Replacements in a minibinder against a DUF4269 domain-containing protein

The target is a DUF4269 domain-containing protein from Bacteroidota.

Target sequence: MVNESDVASLICAKLASFGAVQVGSFPIAVNVKGSDIDIICTFTNQSSFIGQLETLFAGYHGFYLNTKSIRGENCVVCRFVTESIPVEVFGQTTPIHQQYAWQHLQVEHRLLTLGGVNFRNLVMSFRDRGMKTEQAFAHALHLTGDPYEDLLAMFNEPDHSLKQMIAEI

Starting minibinder: NEKLKELEEKFEELIEERAKLQKELKELIKKLKEAKDDEEKRKELEKALNAVMQKMSQNMSEQTVVEREMIEEEKKLQ

Structure prediction before any mutation:
């Protein structure tokens, strides 16, 4: 039986030269049925990155590759299915530690660590109702702005501030 | 009880490891900013930064596994 972790590890190994790391709901176990394996990359040459993605993954079911402009930066989105698990690979020229998906993951993991099982269960109750990951965390914290931006703002907050926010629920 | 205690000890070790990795990450980001236009130093630091981030990803996955195992062990004690 193949699990998500083994699949994600293999893909990240194949993309190691692009700084590949897994992000999204699986690394912190807030995934639901149908969740994607999400992987982010950084590249210096877009054509070379696209070529490598095609070489590695074009033979997979549902292979899709396209470019997008997000906040003026050209990004590469690649999707495919392996072992019946949907995968999304996202690349841009931004260093991994500055990519929003990585920063969201760090904030979300810190909140789960500081909030313990009770906070995790609260987040999962919203995930199970169909909220996206960032929405579920923001809703659990009673945040009223844009979930994406509200969580991102916490990346530079110290642990005691995050712990206080959890305690005030 | 004995298995839960082992899991709790492992979890604490993973939290300590994460804290060390976060300090290392902050130091590397600081060095990267200080290197500014030195391309060879930046390339070296980015490689080190990526390695730390890979270790942080593995640590995060291990923490999640251990936490789920502790929840399962607590259910057996109920």

All structures and effects described here come from a prediction model, not from measurement, and real binding may differ.

Round 1. I29E, in the binder's first helix, leaves predicted affinity about the same. Isoleucine rests against the target's H97, and glutamate does too, so this contact seems to accept a charged side chain as readily as a hydrophobic one. The starting design is retained.

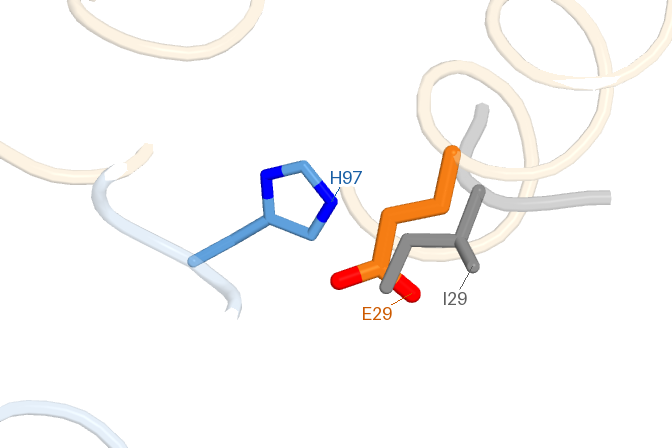
I29E beside the target's H97, with the old side chain in gray, the new one in orange and target residues in blue. The close-ups each come from a single predicted structure, whose polar contacts are dashed; some don't hold up in repeat predictions, and the text doesn't count them.

Round 2. L49I, in the second helix, is predicted to weaken binding. Leucine also lies against the target's H97, but with isoleucine the model cannot place the binder reliably. Branching closer to the backbone may suit the helix or its packing less well, though there are no new contacts to check this against. L49 stays.

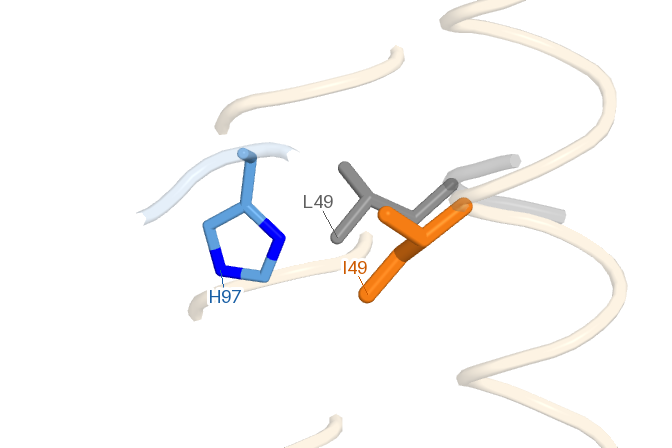
L49I next to the target's H97.

Round 3. S57Q+M60K+Q63E+R68K, all in the second helix, is disfavored by the calculation, and no dependable complex emerges. Beforehand, M60 sits among the target's P27, I28, L105 and H109, Q63 hydrogen-bonds to H109, and S57 and R68 only graze the surface. Putting lysine into that largely nonpolar patch is a plausible cost, but the replacements cannot be judged separately. None is kept.

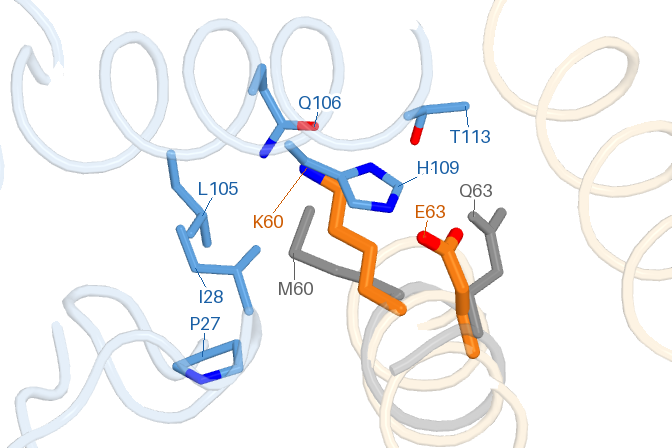
M60K and Q63E laid onto the earlier design's pose, with target residues P27, I28, L105, Q106, H109 and T113.

Round 4. With S61R, in the second helix, predicted affinity increases sharply. Serine hardly reaches the target's P27. Arginine lies against the target's P27 and S5, forms a salt bridge with its E4 and hydrogen-bonds to its Q22. The long, positively charged side chain probably helps by reaching polar partners beyond serine's range. This becomes the best design so far.

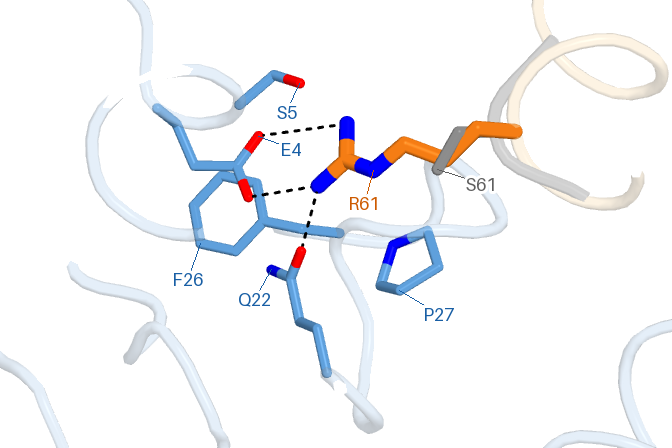
S61R with the target's E4, S5, Q22, F26 and P27.

Round 5. R18S, in the first helix, makes the design less likely to bind, by the model. Arginine hydrogen-bonds to the target's Q106, whereas serine makes no lasting contact. The position seems to need enough side chain to reach the target, and R18 is retained.

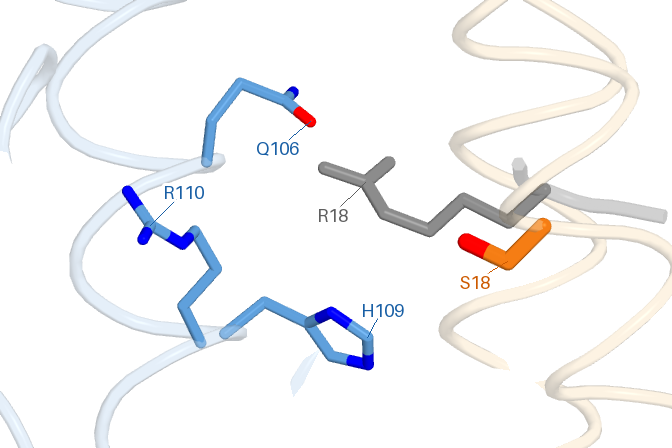
R18S near the target's Q106, H109 and R110.

Round 6. E67A, in the second helix, is predicted to weaken binding greatly. Glutamate forms a salt bridge with the target's R120, and with alanine the model no longer settles on a trustworthy pose. A polar side chain long enough to engage R120 probably helps hold this end of the helix in place. E67 stays.

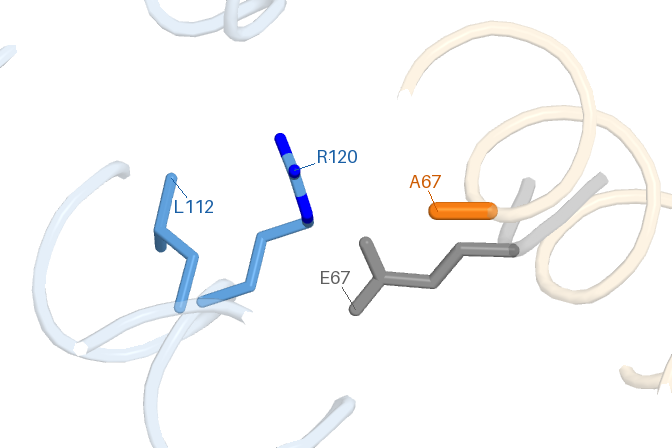
E67A with the target's L112 and R120.

Round 7. N50F, in the second helix, has little effect on predicted affinity. Asparagine just brushes the target's G19, while the phenyl ring rests on G19 and A16. The added contact brings no evident benefit, perhaps because these small residues offer little to enclose a ring. The replacement is not kept.

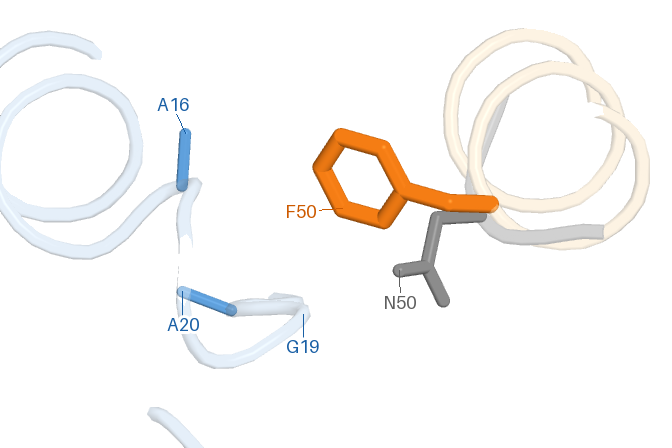
N50F beside the target's A16, G19 and A20.

Round 8. T64A, in the second helix, is favored by the calculation. Threonine hydrogen-bonds to the backbone of the target's P27 and presses against I28 and A29; alanine only skims this loop. Meanwhile the binder's Q63 gains a hydrogen bond to the target's T113, and N50 gains one to the backbone of G19. A smaller residue that also favors helix formation may let the whole helix seat better. This is now the best design so far.

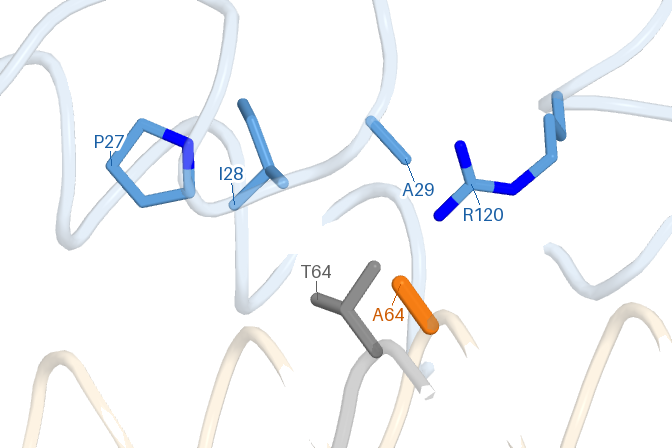
T64A with the target's P27, I28, A29 and R120.

Round 9. E2K+R18F+N50Y+R61A, spread over both helices, leaves predicted binding essentially level. Position 2 is off the interface either way. F18 keeps arginine's contact with the target's H109 without the bond to Q106, and Y50 trades a backbone hydrogen bond for contact with the target's I96. A61 stays against P27 but loses the target's E4, S5 and Q22. Either the other replacements compensate, or R61 matters less here than round 4 suggests. The set is not adopted.

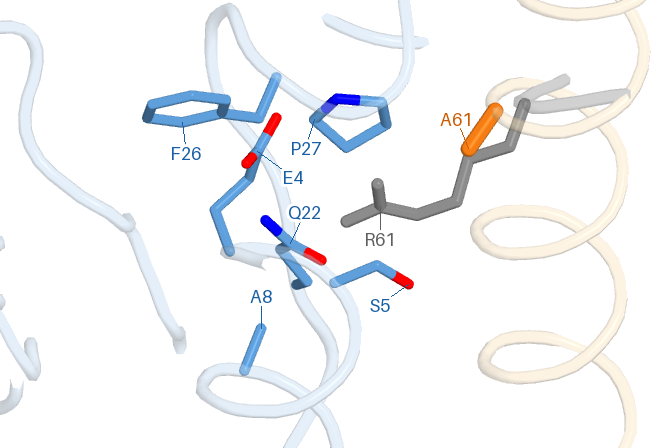
R61A with the target's E4, S5, A8, Q22, F26 and P27.

Round 10. On making M53A, in the second helix, predicted affinity decreases. Methionine spans the target's I96 and W102, while alanine reaches only W102, and the binder's N50 and Q54 lose their hydrogen bonds to the target's backbone. Neighboring side chains pick up contacts, but apparently too little to make up for the lost hydrophobic bulk. M53 stays.

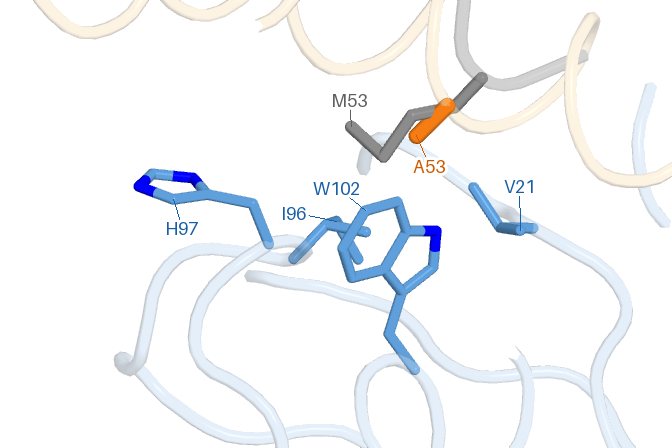
M53A among the target's V21, I96, H97 and W102.

Round 11. M70Q, late in the second helix, is neither favored nor disfavored by the calculation. Neither side chain holds a persistent contact with the target, which likely explains why the added polarity matters so little. M70 is retained.

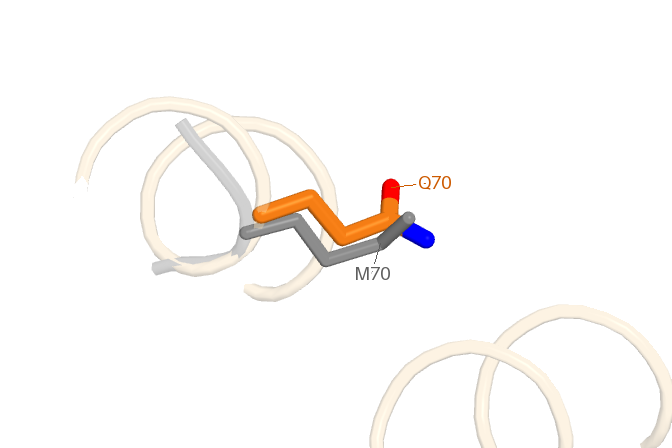
M70Q, with no target residue close enough to draw.

Round 12. M53A+M60I+R61T+A64S, all along the second helix, is predicted to weaken binding. A53 still meets the target's I96 and W102, and I60 keeps L105 and H109 while exchanging I28 for P27 and Q106. T61 loses arginine's links to the target's E4 and Q22, and S64 restores the bond to the P27 backbone that was dispensable in round 8. M53A is already unfavorable alone, but its share of this loss is unknown. The round 8 design stands.

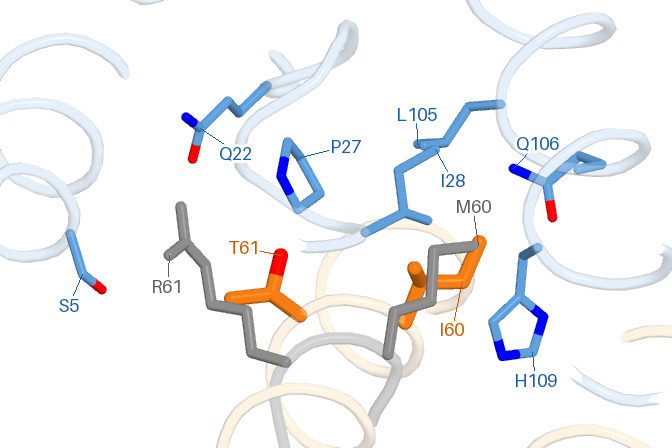
M60I and R61T with the target's S5, Q22, P27, I28, L105, Q106 and H109.

Round 13. Q22T, in the binder's first helix, makes no appreciable difference to predicted affinity. Neither glutamine nor threonine engages the target steadily, so there is little to gain or lose. The binder keeps its glutamine.

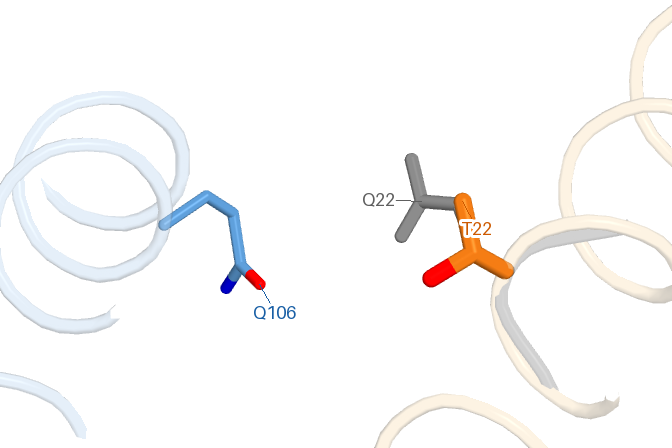
The binder's Q22T near the target's Q106.

Round 14. R18F+S57V+Q63T+E67Q, involving both helices, is predicted to strengthen binding. F18 and T63 rest on the target's H109, giving up the hydrogen bonds their predecessors made. V57 sets a hydrophobic side chain against P27 and W102, where serine made only glancing contact. Q67 replaces the salt bridge to the target's R120 with a hydrogen bond and also bonds to the backbone of L112, so a negative charge is not required here. The binder's F11 and I15 now reach the target's T113. Better nonpolar packing may explain the gain, though no single replacement can be credited. All four enter the best design so far.

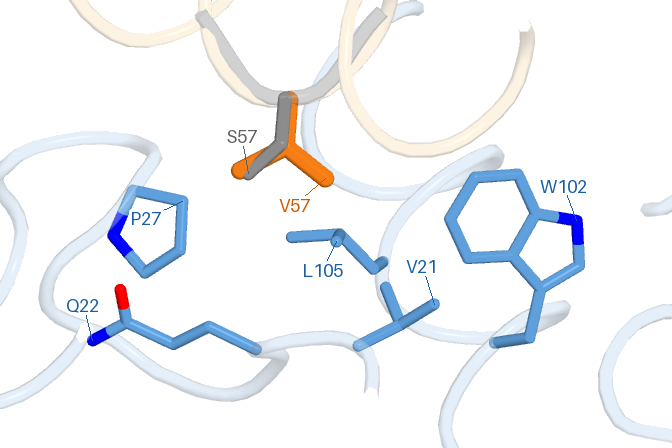
S57V with the target's V21, Q22, P27, W102 and L105.

Round 15. With I71K, late in the second helix, the design is about as likely to bind, by the model. Isoleucine touches the target's V117, R120 and N121. Lysine keeps V117 and adds a hydrogen bond to N121 but loses R120, and some packing elsewhere slips. These changes may simply cancel, and I71 stays.

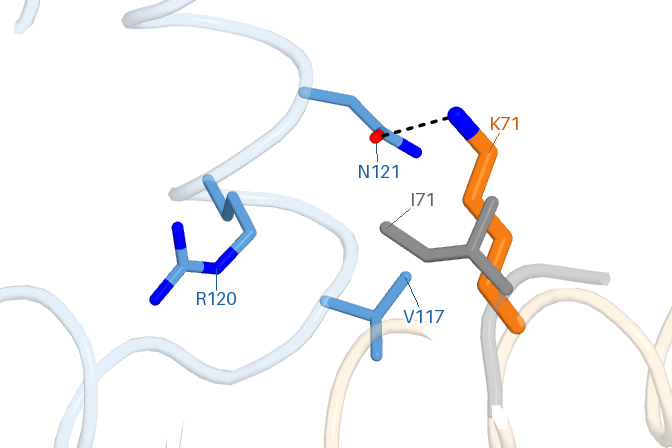
I71K with the target's V117, R120 and N121.

Round 16. E74R, near the end of the second helix, leaves predicted affinity roughly unchanged. Glutamate scarcely meets the target's V117, whereas arginine lies against it. Valine offers no partner for either charge, which may be why the reversal counts for little. It is not carried forward.

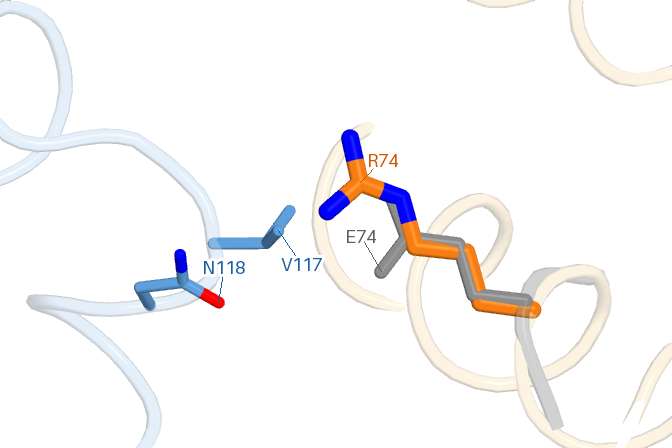
E74R near the target's V117 and N118.

Round 17. N50Y+M53A+M60I+R61T, in the second helix, comes out about even in the calculation. Y50 loses the backbone bond to the target's G19 but reaches T42. A53 retains only W102, I60 shifts from I28 to P27, and T61 gives up arginine's polar contacts. Three of these replacements also appear in round 12; the different result could reflect Y50, the retained A64 or the round 14 replacements, and the contacts do not settle which. The best design so far is unchanged.

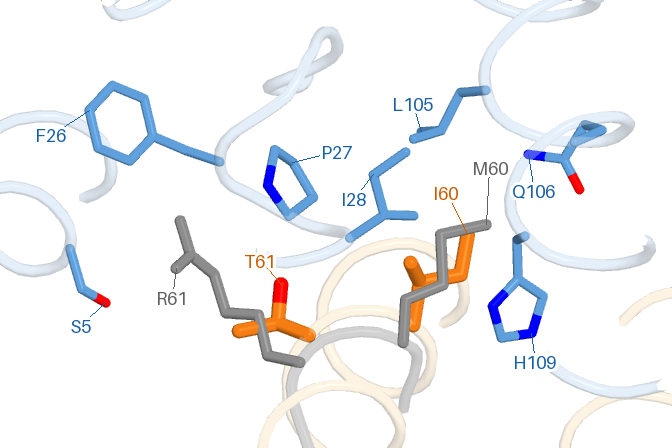
M60I and R61T with the target's S5, F26, P27, I28, L105, Q106 and H109.

Round 18. I29L+N50S+V57I+M60Q, across both helices, is predicted neither to strengthen nor to weaken binding. L29 still meets the target's H97 and I57 still meets P27 and W102, as expected of conservative swaps, while S50 lets go of G19. Q60 loses I28 but stays on L105 and H109 and hydrogen-bonds to Q106, so a neutral polar side chain appears acceptable there in this combination. None is adopted.

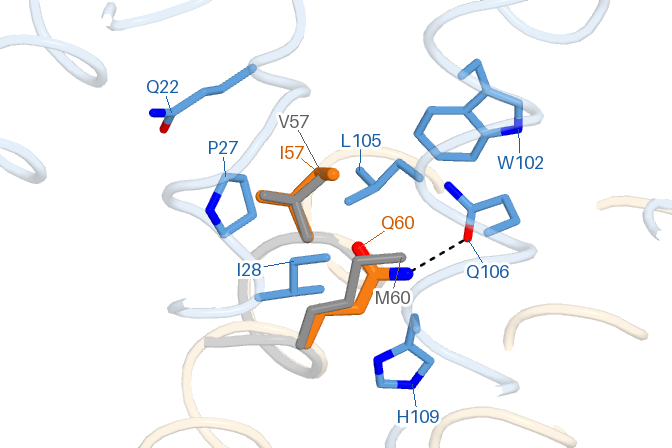
M60Q and V57I with the target's Q22, P27, I28, W102, L105, Q106 and H109.

The best design overall is that of round 14, which carries R18F+S57V+S61R+Q63T+T64A+E67Q and has a confidently modelled interface. Its predicted affinity is much higher than that of the starting design.

Final minibinder: NEKLKELEEKFEELIEEFAKLQKELKELIKKLKEAKDDEEKRKELEKALNAVMQKMVQNMRETAVVQREMIEEEKKLQ

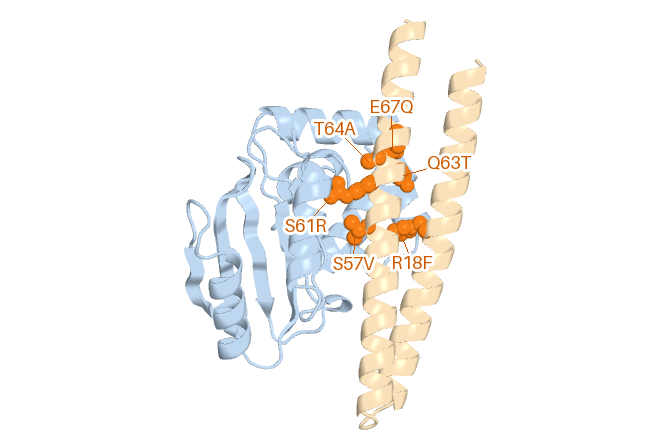
The final complex, with the target in pale blue, the binder in pale orange and side chains that differ from the start as orange spheres.

For this target, the predictions favor a long helix with a mostly hydrophobic center and polar side chains reaching out beside it. Binder positions 53, 56, 57 and 60 cover the target's I96, H97, W102, P27, I28, L105 and H109. Methionine suits 53 and 60, and valine or isoleucine suits 57, although some combinations tolerate alanine at 53 and isoleucine or glutamine at 60.

Arginine at 61, reaching the target's E4 and Q22, gives the largest predicted gain, even though some combinations hold level without it. Position 67 appears to need a long polar partner for the target's R120, either glutamate or glutamine. Position 64 does best with alanine against the target's P27 to A29 loop, and position 18 with a large side chain, arginine or phenylalanine, near its H109.

The calculations argue against alanine at 67, serine at 18, isoleucine for leucine at 49 and shortening M53 on its own; lysine at 60 is suspect but is never tested alone. The replacements tried at binder positions 22, 29, 50, 70, 71 and 74 change little, so an extra contact there is not in itself a reason to expect tighter binding.